# Minibinder mutations against a Pseudomonas Knr4/Smi1-like protein

A tyrosine on one strand of the target, a Knr4/Smi1-like domain-containing protein from Pseudomonas, offers an aromatic surface among acidic side chains. A 64-residue minibinder starts with its third helix lying across it. All structures and binding effects described here come from computation rather than measurement.

Target sequence: MSMYLDYQNAKGKGSLIDRMIPISPNDEAAIRALYPAIPADYIDFLLTVGAGEIGDAAFELYSGPVEPEEIYGDSDGVENVLLIGDDLQGYNVGYDIDTWNVVEIDPTNRRTRKVASNFESFIRALVTTYS

Starting binder: MTREELKEKLKELVIEEKEKGEKKPFYKAYLKFRIKYFNPSYSDLEFIKIKNYVFNQVFKEFFK

Folding the sequences together gives this model.
Amino acid sequence: MSMYLDYQNAKGKGSLIDRMIPISPNDEAAIRALYPAIPADYIDFLLTVGAGEIGDAAFELYSGPVEPEEIYGDSDGVENVLLIGDDLQGYNVGYDIDTWNVVEIDPTNRRTRKVASNFESFIRALVTTYS
Amino acid sequence: MTREELKEKLKELVIEEKEKGEKKPFYKAYLKFRIKYFNPSYSDLEFIKIKNYVFNQVFKEFFK
């Protein structure tokens, strides 16, 4: 049973998550093949609520994790980070893969700041903030 | 369009917003850049990667 039934029930009713598009089982399999330790609450959200824009360009959640090199051109200072979204203003959000805490990355210096202990806490706080 | 071409397009927009006296020229330029060159739908991860790569490369040039 999905931990996000409340969000699923809210979709299509003017909610911040209306435009999110669930990933496929094939997408899930590809993610888990590359990242076997990826947290289940993140994958459950992608499968049952989806990826994409939250609110009116408040945040974009990626349809899968992205290596820092693909976003920054290198991994200097963020070798332990796996990116999952951004605020559309340069601040990325990702996982610290040593702890699986959710962190925010400052684009000016690539310093990380813990913003949640897990994805569910992160995403619920985000949705509440922009509601 | 190539990543280098997109970088030049974003740089042009940043300079334009700066010349207009925009208070936050880089972020205004990036908004216009996204609207002009990328579909508002964020369902395609490859476009998200390209868009964010371009942002970060240009950001470094203006905020070193």

## Step 1: V14→L/Y30→W/I48→V/K51→R

In binder helix 3, I48 rests on target Y62 and K51 pairs with target E60. Y30 in helix 2 grazes target L88, while V14 in helix 1 has no lasting contact. Given these mutations, the variant is expected to surpass the starting design in binding, and all four are kept.

R51 forms salt bridges with target E60 and D86, probably because its broad guanidinium group can span both acids. W30 hydrogen-bonds to the target L88 backbone, V48 stays on Y62, and binder N52 gains hydrogen bonds to target Y62 and N92. No single mutation can be credited.

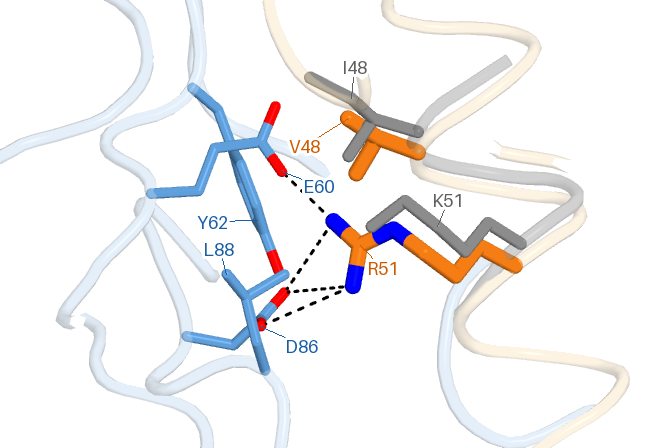
K51→R and I48→V near target E60, Y62 and D86, with old side chains gray, new ones orange and target residues blue. Dashes in these pictures mark polar contacts in a single prediction; the discussion ignores those that don't recur across predictions.

## Step 2: L45→F/V48→L/K49→I

Along helix 3, L45 and V48 touch target Y62, and K49 lies against target V66 and E70. If these mutations are made, binding is likely to be far poorer than for the best design so far, so they are dropped.

The variant cannot be placed reliably. Larger side chains may crowd target Y62.

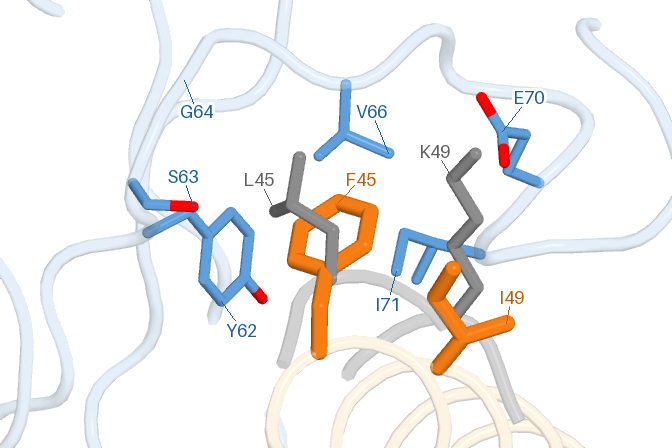
L45→F and K49→I near target Y62, V66 and E70.

## Step 3: Y42→I/F55→Y/F59→Y

Loop residue Y42 brushes target E60. In helix 3, F55 covers target Q89 and G90, and F59 covers target P107 and T108. The predicted effect on binding is strongly negative, and the set is discarded.

Both tyrosines keep that packing and Y59 hydrogen-bonds to the target Q89 backbone, but the binder shifts, and its W30 and R34 lose their hold on target L88. Accommodating the added hydroxyls may displace helix 2.

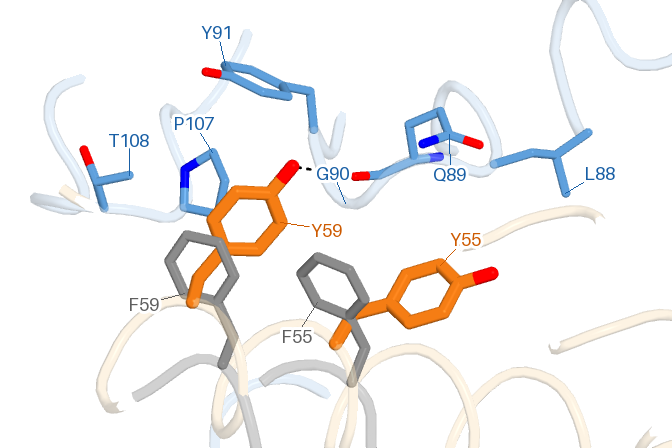
F59→Y and F55→Y near target Q89, G90, P107 and T108.

## Step 4: R34→F/V48→R/K49→N/F55→Q

R34 in helix 2 leans on target L88 and hydrogen-bonds to its backbone. V48 meets target Y62, K49 meets V66 and E70, and F55 meets Q89 and G90. Our model estimates that these mutations greatly diminish binding, and none is kept.

No dependable binding arrangement emerges, perhaps because polar groups replace hydrophobic packing at binder positions 48 and 55.

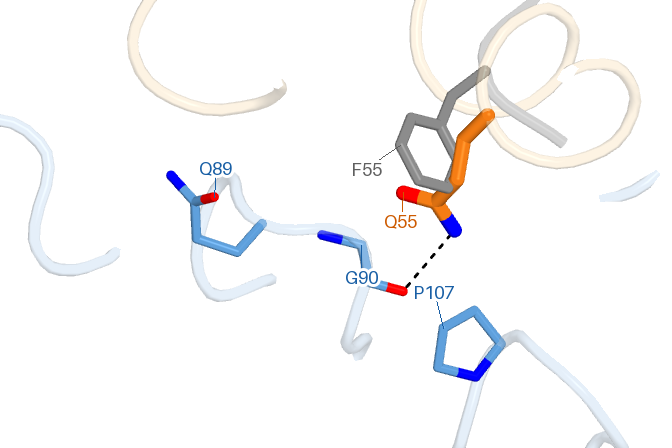
F55→Q near target Q89, G90 and P107.

## Step 5: Y27→W/V48→I/K49→L

Y27 in helix 2 skims target Q89, while V48 sits on target Y62 and K49 on target V66 and E70. Here the mutations sharply lower predicted binding, leaving the best design so far unchanged.

The binder's position is uncertain, so contacts offer no explanation. Lysine may suit the neighborhood of target E70 better than leucine does.

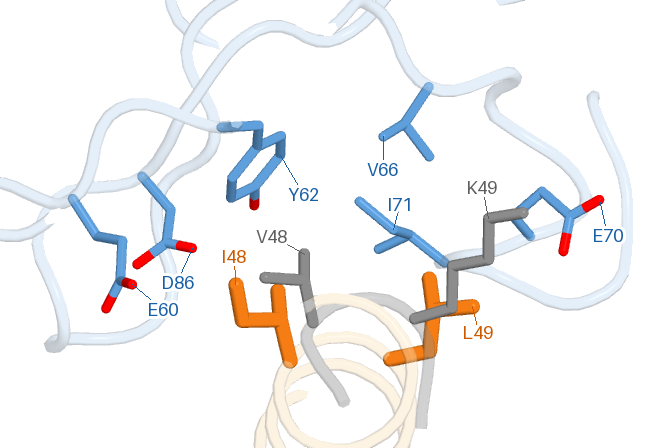
K49→L and V48→I near target Y62, V66 and E70.

## Step 6: K7→M/S41→T/S43→G

In the loop before helix 3, S41 lightly touches target E60 and L88, and S43 grazes target E60 and S63. K7 in helix 1 has no stable partner on the target. The computed verdict is a gain in binding, and all three mutations carry forward.

T41 hydrogen-bonds to target E60, and the G43 backbone bonds to target E60 and S63. Binder L45 settles on target S63 and G64. Glycine may let the loop approach more closely, although its contribution is not isolated.

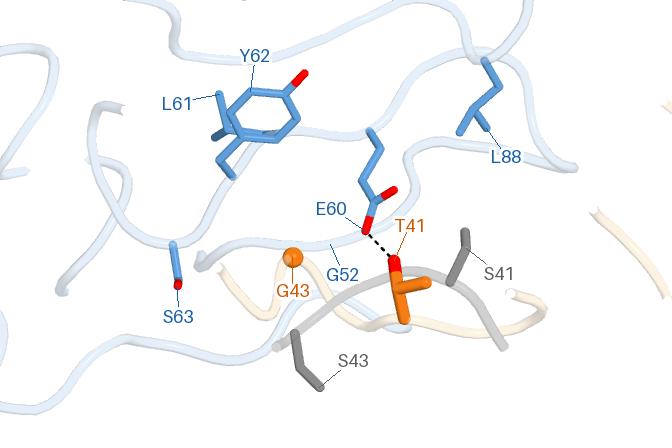
S43→G and S41→T near target E60, S63 and L88.

## Step 7: R51→T

R51 in helix 3 bridges target E60 and D86. Given this mutation, the variant is expected to fall short of the best design so far in binding, so arginine stays.

T51 makes no lasting contact, and binder T41 loses its bond to target E60. Binder R34 pairs with that glutamate instead, apparently without making up the loss. Short, neutral threonine seems poorly matched to the acidic pair.

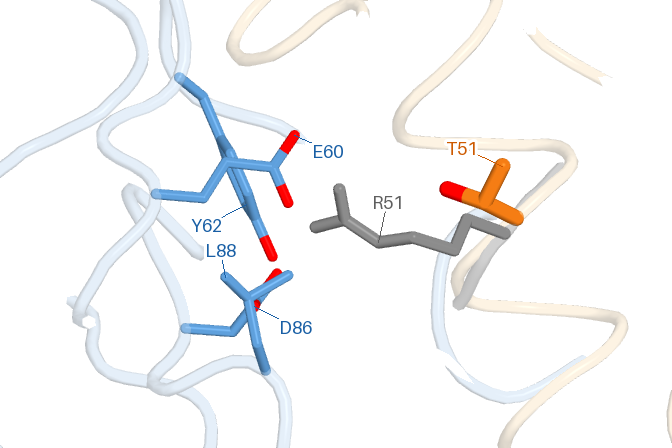
R51→T near target E60, Y62 and D86.

## Step 8: T41→N/R51→H/F59→Y

Loop residue T41 bonds to target E60, R51 pairs with target E60 and D86, and F59 rests on target P107 and T108. With these mutations, binding is likely to be much poorer, and they are set aside.

The complex is not modelled with confidence. Histidine, shorter than arginine and mostly uncharged, plausibly forfeits the salt bridges, though the other mutations may contribute.

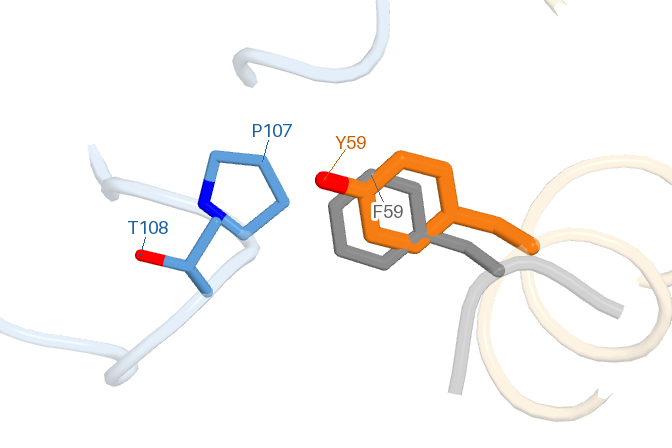
F59→Y near target P107 and T108.

## Step 9: Y27→H/N39→K/L45→Y

Y27 just reaches target Q89, loop residue N39 brushes target E53, and L45 lies on target S63 and G64. The modelled effect on binding is strongly negative, and nothing is retained.

There is no trustworthy placement to inspect. Tyrosine could be too bulky where helix 3 begins, as phenylalanine may be in step 2.

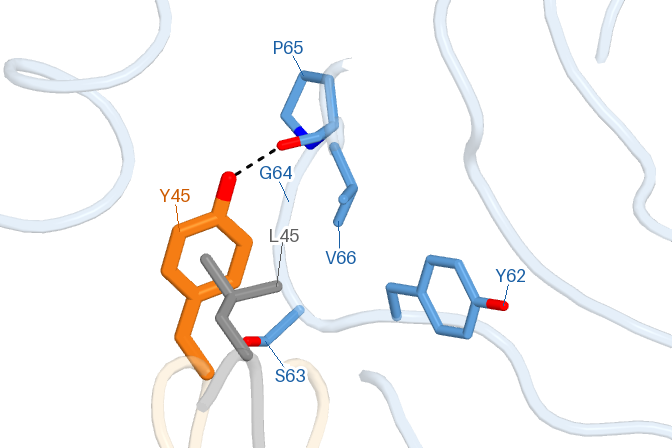
L45→Y near target Y62, S63 and G64.

## Step 10: Y27→W

Y27, with its marginal contact to target Q89, now changes alone. Our model estimates that the mutation diminishes binding, so tyrosine remains.

W27 packs more fully against target Q89, so the contacts do not explain the loss.

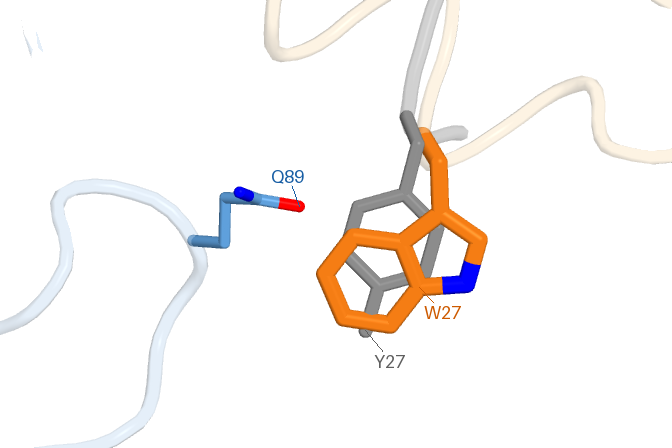
Y27→W beside target Q89.

## Step 11: L45→P/N52→T/Q57→H

In helix 3, N52 hydrogen-bonds to target Y62, D86 and N92, Q57 bonds to the target Y72 backbone, and L45 covers target S63 and G64. Here the mutations lower predicted binding severely and are rejected.

No clear binding mode results. Threonine probably cannot reproduce the asparagine's network, and proline may distort the start of the helix.

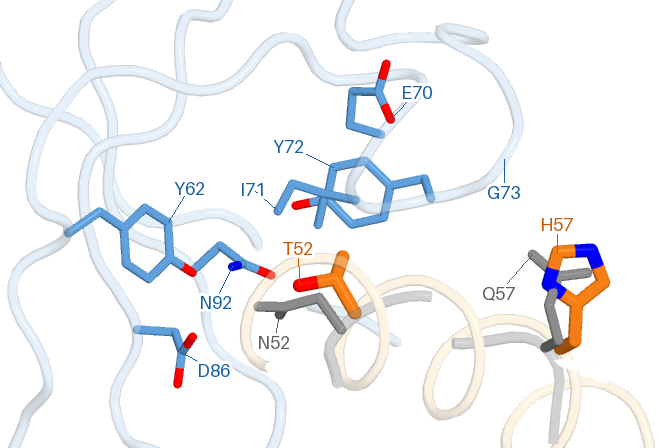
N52→T and Q57→H, laid onto the earlier design's pose, near target Y62, Y72, D86 and N92.

## Step 12: Y42→N

Loop residue Y42 lies against target I21. The verdict is a predicted gain in binding, making this the best design so far.

N42 keeps that packing, and its backbone hydrogen-bonds to target E60. Asparagine may favor a loop shape that presents the main chain to the glutamate.

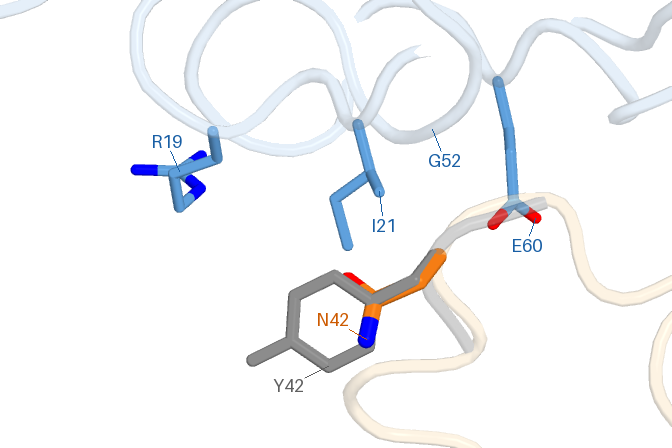
Y42→N near target R19, I21 and E60.

## Step 13: T41→G/D44→S/F55→Q

In the loop, T41 bonds to target E60 and D44 skims target S63, while F55 in helix 3 covers target Q89 and G90. Given these mutations, binding is expected to fall far short of the best design so far, which stands.

The variant finds no reliable position. Removing the threonine hydroxyl and the aromatic ring may weaken separate anchors at once.

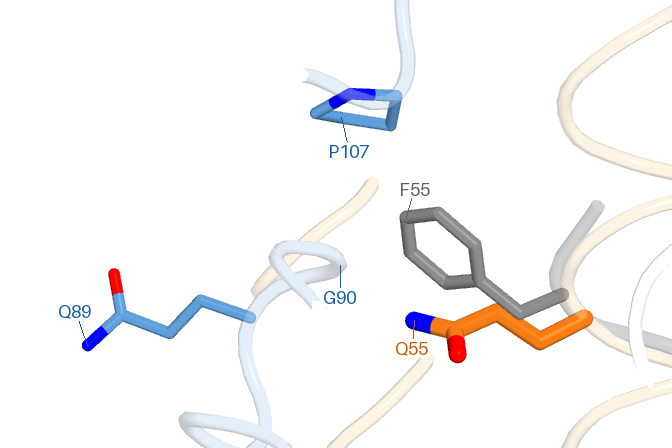
F55→Q beside target Q89, G90 and P107.

## Step 14: F47→E/F59→L/F63→L

Of these helix 3 residues, only F59 steadily touches the target, at P107 and T108. If the mutations are made, binding is likely to be comparable, and they are not adopted.

L59 preserves the packing and L63 reaches target T108. Binder K60 gains a salt bridge to target D74, but binder N42 loses its contacts, so the changes may cancel.

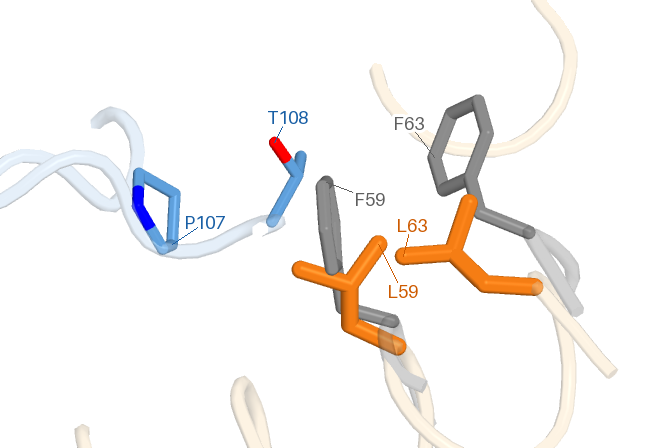
F59→L and F63→L near target P107 and T108.

## Step 15: L31→D/P40→N/F63→L

L31 in helix 2, P40 in the loop and F63 in helix 3 all lack persistent target contacts. The computed effect on binding is positive, and the set is kept.

D31 hydrogen-bonds to target Q89, N40 bonds to target R19, and L63 rests on target T108. Binder Y27 also gains a bond to the Q89 backbone. The gain plausibly comes from recruiting the rim of the interface, with each mutation's share unknown.

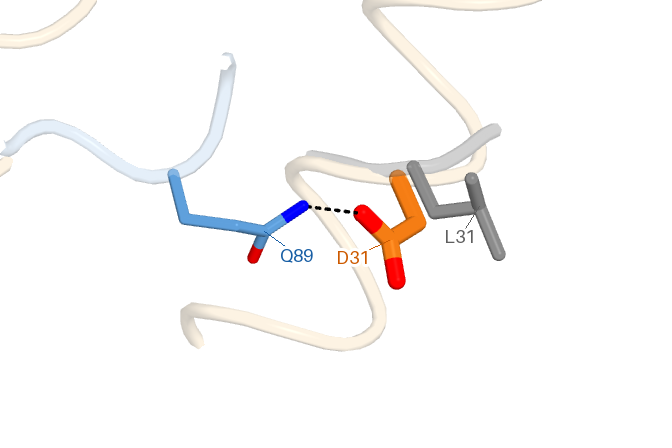
L31→D beside target Q89.

## Step 16: R34→L/N40→R/L45→I/N56→Y

R34 touches target L88, N40 bonds to target R19, and L45 lies on target S63 and G64. N56 in helix 3 bonds to the target I71 backbone and leans on Y72. Our model estimates that the mutations diminish binding, and they are dropped.

Y56 makes new hydrogen bonds to target G90 and N92, but binder N52 loses its own bond to N92. L34 hardly reaches target L88, and R40 puts a positive charge beside target R19. Repulsion and the disturbed network may outweigh the additions.

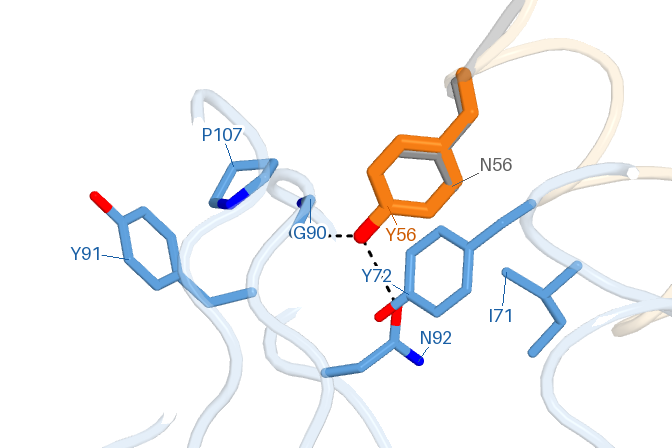
N56→Y near target I71, Y72, G90 and N92.

## The resulting design

The overall best comes from step 15 and combines the mutations of steps 1, 6, 12 and 15. It is predicted to bind far better than the start, with a confidently modelled interface.

Final binder: MTREELMEKLKELLIEEKEKGEKKPFYKAWDKFRIKYFNNTNGDLEFVKIRNYVFNQVFKEFLK

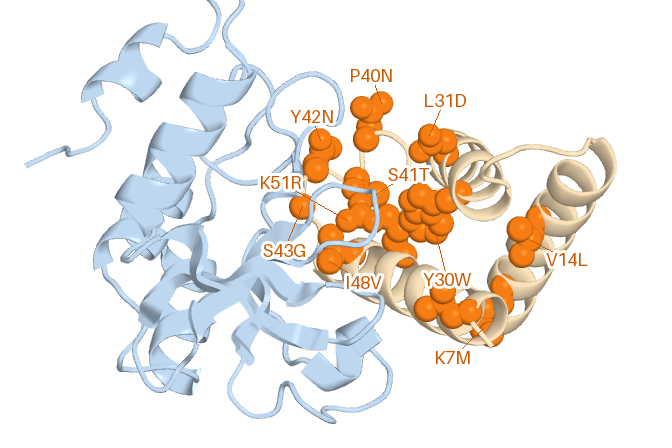
The final complex, with the target pale blue, the binder pale orange and side chains that differ from the start as orange spheres.

## What this target wants

The predictions favor a polar center, with arginine at binder position 51 spanning target E60 and D86, and asparagine at 52 bonding to target Y62, D86 and N92. They also favor compact loop residues, N40, T41, N42 and G43, which offer hydrogen bonds to target R19, E60 and S63.

Around this center, the favored binder has modest aliphatic side chains at 45 and 48, lysine at 49, phenylalanine at 55, and hydrophobic residues at 59 and 63. Its Y27, W30, D31 and R34 hold target L88 and Q89, while its amides at 56 and 57 meet the target backbone at I71 and Y72.

The clearest mutations to avoid are R51→T and Y27→W, each of which lowers predicted binding alone. Aromatics at 45, replacements for K49 or F55, tyrosine at 59 and positive charge at 40 also look unfavorable, though that evidence comes only from combined mutations.